The surface that this nanobody covered was mostly helical, with adjoining loops and a stretch of strand alongside. It belonged to an ArsR family transcriptional regulator from Halobacteria, a protein with a helix-turn-helix domain. Every structure and every judgment about binding here came from prediction, and none was measured.

Target sequence, possibly one domain of the full protein: MMSLIGDTKLNILLRLREEPTHGYELAQELNISSGYVYQHLDELQEEGMIAVEESESEGRQRTFYRLTENGEMLLEALGE

Starting nanobody: EVQLLESGGGEVQPGGSLRLSCAASGFTFSDYFMSWYRQAPGKQREWVSEIQPDGTIFYAESVKGRFTISRDNAKNTLYLQMSSLRAEDTAVYYCAKLAPYSEYDTLAHWGQGTLVTVKP

The predicted pose of the binder on its target:
């Protein structure tokens, strides 16, 4: 049975609740394509459930994702 | 500068075929995950397919068995062979360069897209 928000989005939110991370890490841990993960990340960001953090380290742009307060509230509403 | 130029779109009858191409420049093409996305009018952008440097290939369920992704590293070109086209495949198709390794993999580049219209 699929979750109310879809299994992939649920698993992304649950993983980001543990700690912020990169899209590649999410794809590896969920064993799905990177492009599919980014589709869901874009949708979750548009919905306000996650946020993108950008920083500069070693002269390179680093981007990672984190759960927002709304994302945490959504997980709690789903009984997680 | 990274450039991605999609082509091959056009109008086609239901059940028809098209081959999309994406000419890439400004990066070492063979090193990168490459993906196709599409966006139908009034809908969110949808992932379609991905090919990785080691030859690993993924398809969205909605296109599996009908679309074939491939790449030609000597020509720096990504392809999408579309067959058995349906009205729901009507969309602008985008080529995307992904940088999937380590913490620096979050910067994706997109082409301008090529329109595929499947007539009703």
């Amino acid at each position: 049975m699929m979750s109310l928000i879809g299994d992939t989005k649920l698993n992304i939110l649950l993983r980001l609740r543990e700690e912020p991370t990169h899209g590649y890490e999410l794809a590896q841990e969920l064993n799905i394509s990177s492009g599919y993960v980014y589709q869901h990340l874009d949708e979750l960001q548009e919905e306000g459930m996650i946020a993108v953090e950008e920083s500069e380290s070693e002269g390179r742009q680093r981007t990672f994702y984190r759960l927002t307060e709304n994302g945490e509230m959504l997980l709690e509403a789903l009984g997680e | 500068e990274v450039q991605l130029l999609e082509s091959g779109g056009g109008e086609v009858q239901p059940g028809g075929s098209l081959r999309l191409s994406c000419a890439a420049s400004g990066f070492t093409f063979s090193d990168y995950f490459m993906s196709w996305y599409r966006q139908a009018p009034g809908k969110q952008r949808e992932w379609v397919s991905e090919i990785q440097p080691d030859g690993t290939i993924f398809y969205a369920e909605s296109v599996k068995g009908r679309f074939t992704i491939s790449r030609d590293n000597a020509k720096n070109t990504l392809y999408l062979q579309m067959s058995s086209l349906r009205a729901e495949d009507t969309a602008v198709y985008y080529c995307a360069k992904l940088a999937p390794y380590s913490e620096y993999d979050t910067l994706a580049h997109w082409g301008q897209g090529t329109l595929v219209t499947v007539k009703p």

Residues were numbered sequentially along each chain, not by an antibody scheme. Each variant was built on the best design so far, the incumbent, and compared with it.

The first swap was Tyr101 to Ser, in the binder's CDR3. The starting design could not be placed reliably on the target, so the tyrosine had no assignable contacts. Predicted affinity stayed about level, and the starting design remained the incumbent. The variant's placement was just as uncertain, so trimming this large ring to a small polar side chain was not enough to settle the complex.

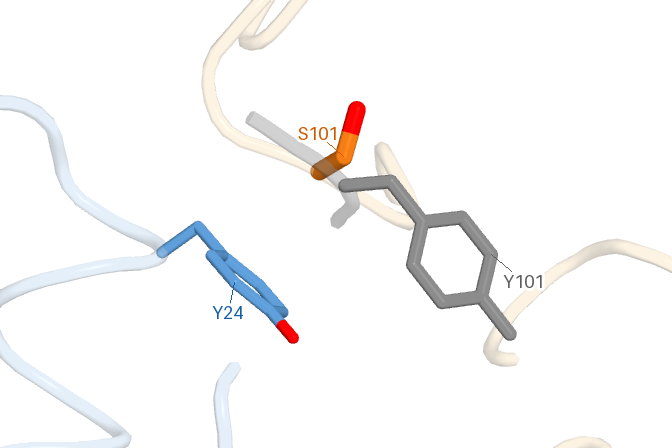
Binder Tyr101 to Ser beside target Tyr24, with the old side chain in gray, the new one in orange and the target residue in blue. These views use one predicted model apiece and draw its polar contacts as dashes; the text follows the consensus of the predictions, so the two can differ.

In CDR2 came Phe58 to Trp, again at a residue whose partners could not be assigned. The modelled interaction got stronger, and this variant became the incumbent. The binder now had a defined position, with Trp58 lying against target Asn31, Ile32 and Ser33. The broader indole ring probably covered this loop more fully than a phenyl ring could.

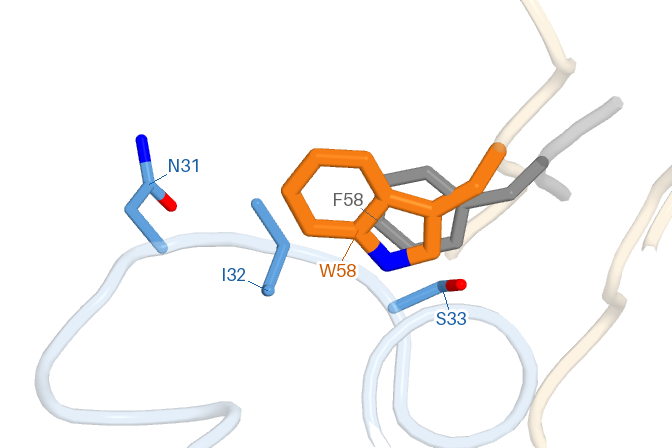
Binder Phe58 to Trp, with target Asn31, Ile32 and Ser33.

Glu50 to Leu replaced a CDR2 residue that rested against target Ser33 and Ser34 and hydrogen-bonded to the backbone of Ser34 and Gly35. Predicted affinity fell steeply, so Glu50 stayed. The variant no longer docked in any dependable way. Backbone amides at the start of a helix are natural partners for a carboxylate, and leucine presumably left them unsatisfied.

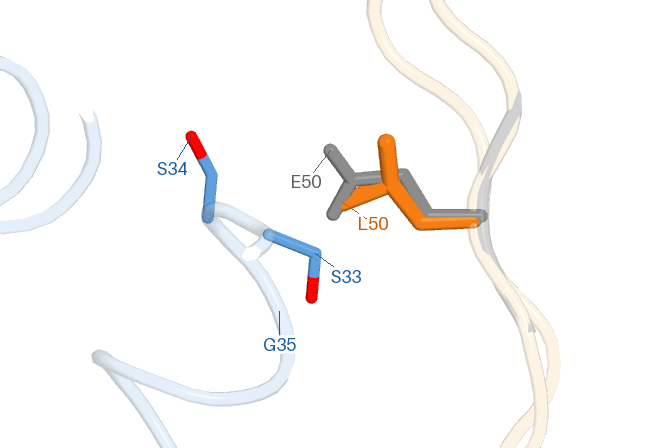
Binder Glu50 to Leu, overlaid on the earlier design's pose, with target Ser33, Ser34 and Gly35.

Two CDR3 swaps came together, Tyr101 to Ser and Ala108 to Pro. The tyrosine lay against target Tyr24, while the alanine had no consistent partner. The modelled interaction became much stronger, and both swaps entered the incumbent. Ser101 only grazed target Tyr24, Pro108 met target Tyr38, and binder Trp58 lost touch with target Asn31. Proline sits well against aromatic rings and may also have stiffened the loop. Neither swap could take the credit alone, since the earlier neutral result for Ser101 came from a design without Trp58 or a defined position.

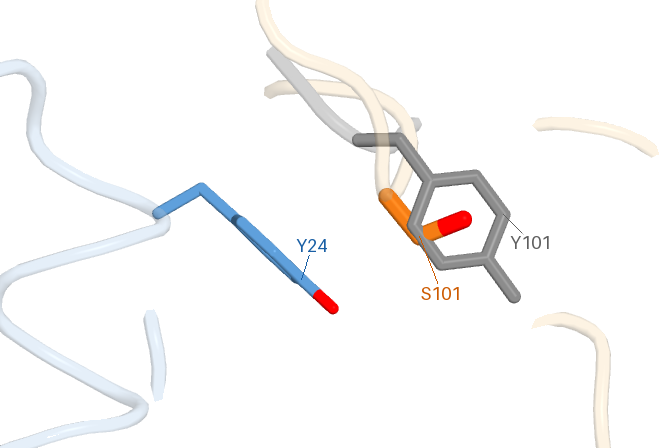
Binder Tyr101 to Ser, one of the paired swaps, with target Tyr24.

The next variant combined Glu50 to His with Trp58 to Tyr. In the incumbent, the glutamate bonded to the backbone of target Ser34 and Gly35, and the tryptophan covered target Ile32 and Ser33. A large fall in predicted affinity followed, and neither swap was kept. No reliable complex emerged. The resemblance to the leucine variant suggested that the missing carboxylate mattered, although the smaller ring at position 58 could have contributed.

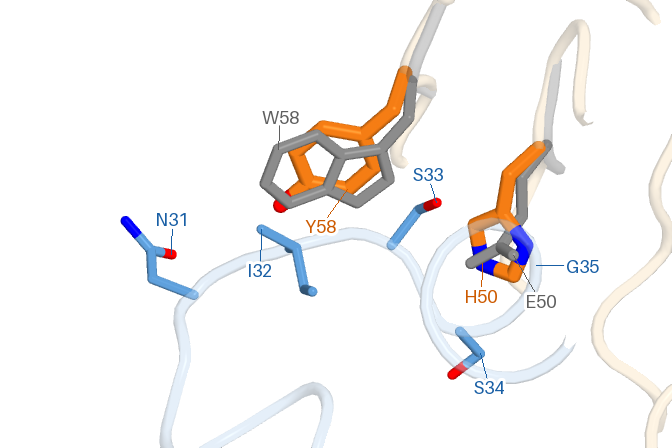
Binder Glu50 to His and Trp58 to Tyr, overlaid on the earlier design's pose, with target Asn31 through Gly35.

In CDR1, Phe33 to Tyr added a hydroxyl to a ring that touched target Tyr24 and Ser34. The modelled interaction was essentially unchanged, and the incumbent kept Phe33. Tyrosine had the same partners, so the shared ring seemed sufficient. Elsewhere, binder Asp105 gained hydrogen bonds to the backbone of target Gly23, Tyr24 and Thr63, without evident net benefit.

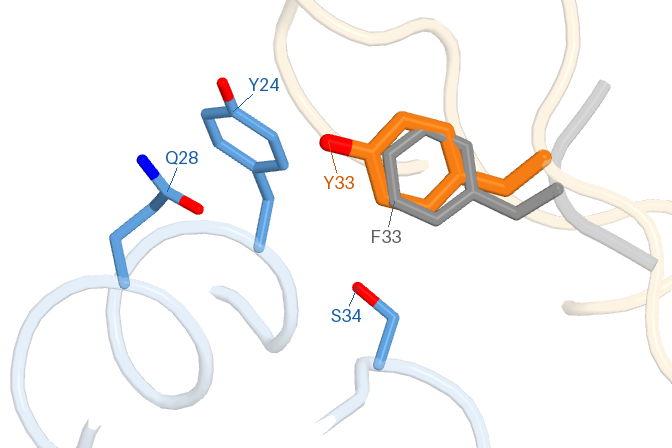
Binder Phe33 to Tyr, with target Tyr24, Gln28 and Ser34.

Leu107 to Asn changed a CDR3 residue that leaned on Thr63 in the target's strand. Predicted affinity rose, and Asn107 joined the incumbent. The asparagine formed a hydrogen bond with that same threonine. An amide of roughly leucine's size probably suited this polar spot better than a hydrocarbon did.

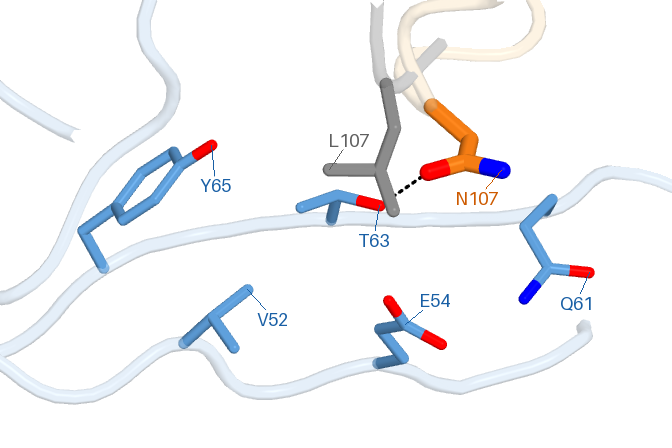
Binder Leu107 to Asn, with target Val52, Glu54, Gln61, Thr63 and Tyr65.

With Trp58 to His, an imidazole replaced the indole that covered target Ile32 and Ser33. This weakened the modelled interaction, so Trp58 was retained. Histidine reached only Ser33, and binder Glu50 lost its own contact with that serine. The smaller, more polar ring apparently could not span the loop as far as the hydrophobic isoleucine.

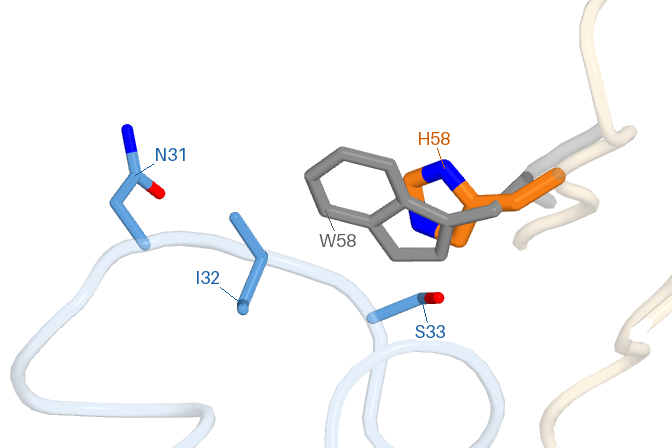
Binder Trp58 to His, with target Asn31, Ile32 and Ser33.

Pro108 to Met exchanged the CDR3 ring that sat against target Tyr38 for a flexible chain. Predicted affinity dropped sharply, and the proline stayed. Methionine still touched Tyr38, and binder Asp105 and Thr106 gained contacts with target Tyr38 and Thr63, respectively. However, the backbone of binder Ser102 lost its hydrogen bond to target Arg62. Proline's value may therefore have lain in shaping the loop as well as in meeting the tyrosine.

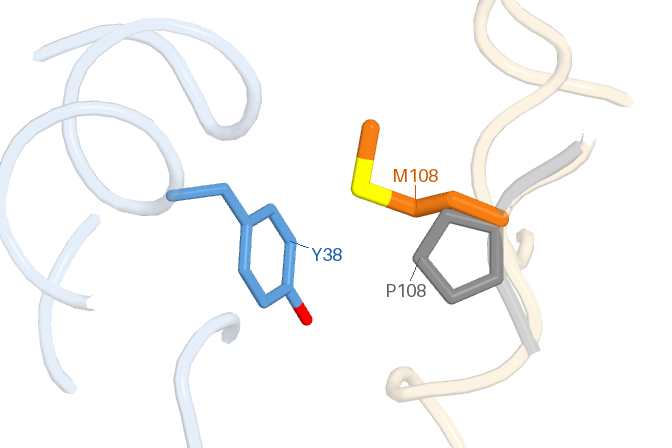
Binder Pro108 to Met, with the old binder overlaid on the new pose beside target Tyr38.

Trp58 to Phe was paired with Leu98 to Ile. The tryptophan lay over target Ile32 and Ser33, and the CDR3 leucine touched target Ser34 and Tyr38. The modelled interaction got much weaker, and the pair was dropped. Phe58 kept both partners, whereas Ile98 kept only Tyr38, and binder Ser102 picked up target His22. Either the smaller aromatic surface or isoleucine's branching close to the backbone could have been responsible.

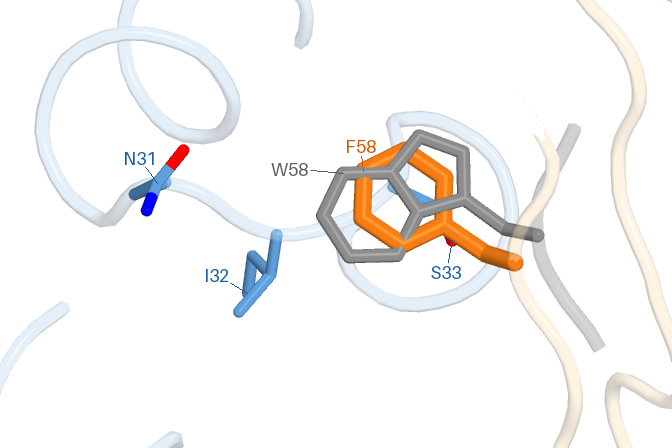
Binder Trp58 to Phe, one of the paired swaps, with target Asn31, Ile32 and Ser33.

Thr106 to Leu altered a CDR3 residue that paired backbone to backbone with target Gln61 and also hydrogen-bonded to the backbone of target Thr63. Predicted affinity fell, leaving the incumbent in place. Leucine instead lay against target Gly23, Ser34 and Tyr38. That new packing seemingly did not repay the loss of the bonds to the strand.

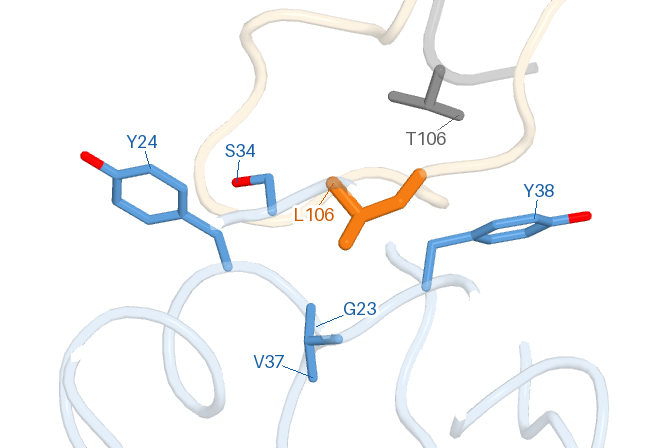
Binder Thr106 to Leu, with the old binder overlaid on the new pose among target Gly23, Tyr24, Ser34, Val37 and Tyr38.

Ser102 to Gly removed the side chain from the CDR3 residue whose backbone bonded to target Arg62. The result was a far weaker modelled interaction, and the serine was kept. Glycine lost that bond and only brushed target Tyr24. Because glycine has the same backbone groups, the likely cause was indirect, with its extra flexibility letting the loop adopt another shape.

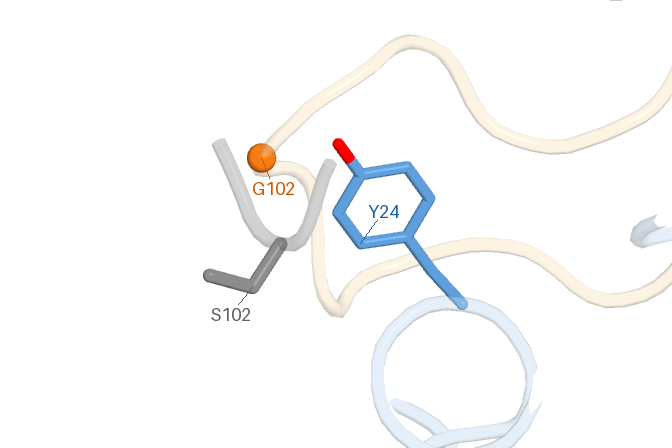
Binder Ser102 to Gly, with the old binder overlaid on the new pose beside target Tyr24.

Thr106 to Phe put an aromatic ring in place of the threonine that bonded to target Gln61 and Thr63. Predicted affinity declined, and the swap was not carried forward. Phenylalanine traded those bonds for contact with target Tyr38. Binder Trp58 regained target Asn31, and binder Glu103 formed a salt bridge with target Arg60. Against that, binder Gln44 and Ser102 lost their hydrogen bonds to target Glu46 and Arg62, and binder Leu98 left Tyr38. As with leucine, a bulky hydrophobe appeared to draw this position away from the strand.

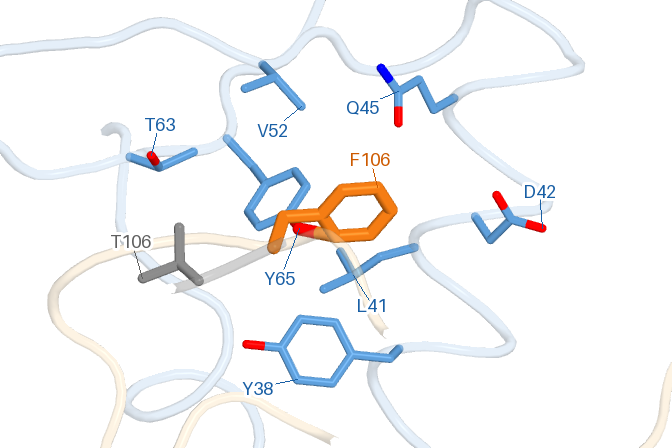
Binder Thr106 to Phe, with the old binder overlaid on the new pose near target residues including Tyr38, Leu41, Asp42 and Thr63.

Pro100 to Leu changed a CDR3 residue that made only glancing contact with target Tyr24. The modelled interaction weakened greatly, so Pro100 remained. Leucine found no lasting partner, and the bond from binder Ser102 to target Arg62 disappeared. The proline probably contributed by restraining the backbone near that bond.

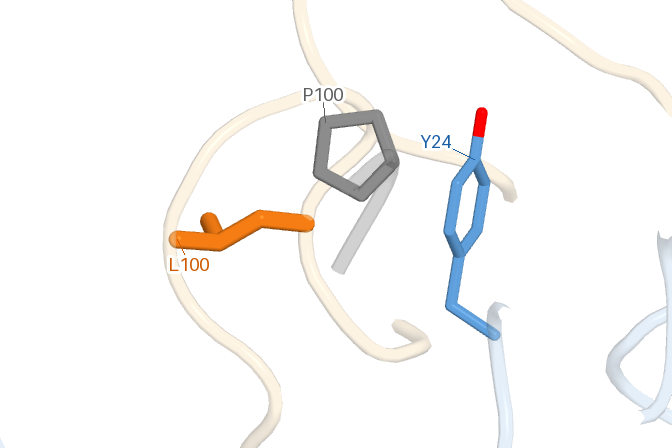
Binder Pro100 to Leu, with target Tyr24.

Next door, Ser101 to Val replaced a serine that, in this incumbent, rested against target Tyr24. Predicted affinity fell a long way, and the incumbent held. Valine also lay against Tyr24, but binder Ser102 again lost its bond to target Arg62. A branched, nonpolar side chain may have disfavored the local conformation that the small serine allowed.

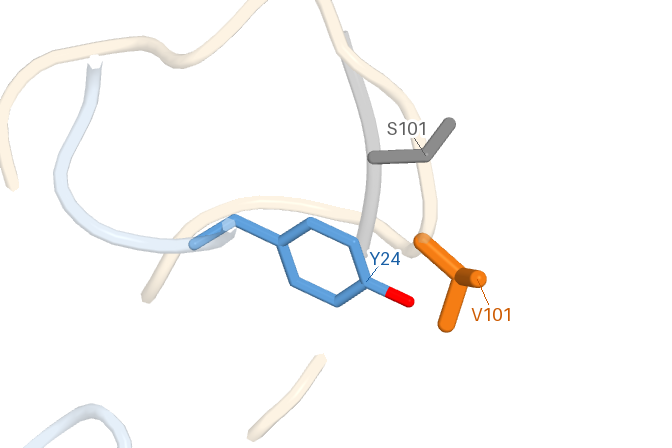
Binder Ser101 to Val, with target Tyr24.

Pro100 to Trp was combined with Ser101 to Val, changing both the proline that skimmed target Tyr24 and the serine that leaned on it. The modelled interaction was much weaker, and neither swap was adopted. Trp100 spread across target Gly23, Tyr24, Ser34 and Tyr38, Val101 scarcely reached Tyr24, and binder Thr106 gained packing against target Thr63. The bond from binder Ser102 to target Arg62 was absent once more. Valine alone had already caused a large predicted loss, so the tryptophan's own effect was unclear, but its broad contact did not rescue the variant.

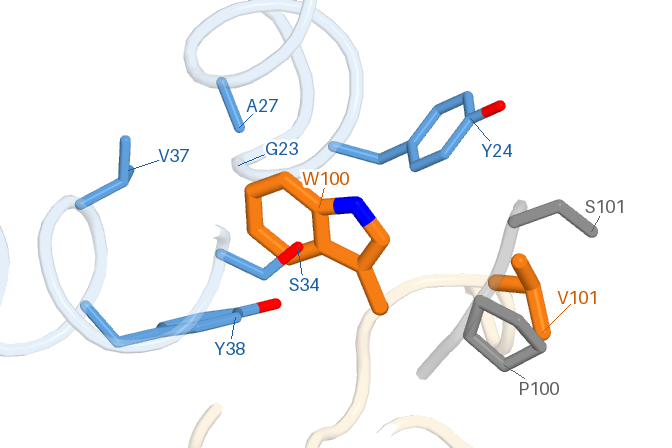
Binder Pro100 to Trp and Ser101 to Val, with the old binder overlaid on the new pose near target residues including Gly23, Tyr24, Ser34 and Tyr38.

The best design overall carried Phe58 to Trp, Tyr101 to Ser, Leu107 to Asn and Ala108 to Pro. Its predicted affinity was far above that of the start, and its interface was modelled with confidence.

Final nanobody: EVQLLESGGGEVQPGGSLRLSCAASGFTFSDYFMSWYRQAPGKQREWVSEIQPDGTIWYAESVKGRFTISRDNAKNTLYLQMSSLRAEDTAVYYCAKLAPSSEYDTNPHWGQGTLVTVKP

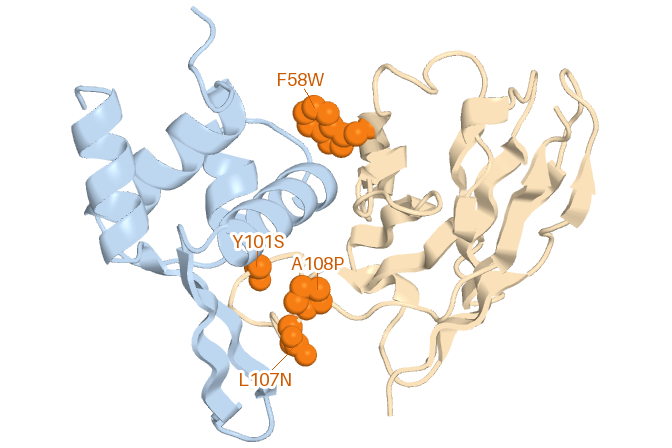
The whole final complex, with the target in pale blue, the binder in pale orange and the side chains that differ from the start as orange spheres.

In CDR2, the predictions favored a carboxylate at position 50, bonded to the backbone of target Ser34 and Gly35, and a broad aromatic at 58, covering target Ile32 and Ser33. Position 33 in CDR1 accepted either phenylalanine or tyrosine against target Tyr24. The framework also formed part of the modelled interface, although it was never varied. Binder Tyr37 bonded to the backbone of target Gly35, binder Gln44 bonded to target Glu46, and binder Trp47 lay across target Ser33, Gly35, Tyr36 and Gln39.

In CDR3, the predictions favored small polar residues toward the target's strand, with Ser102 at target Arg62, Thr106 at target Gln61 and Thr63, and Asn107 at target Thr63. They also favored prolines at 100 and 108 and serine at 101, probably for the loop shape these supported. Binder Leu98 joined Pro108 against target Tyr38, though it was never changed alone. The swaps to avoid were those that removed the acid at 50, shrank the ring at 58, put a bulky hydrophobe at 106, or altered the prolines and serines that seemed to hold CDR3 in place. Added hydrophobic contact never raised predicted affinity when it came at the expense of the hydrogen bonds to the target's strand.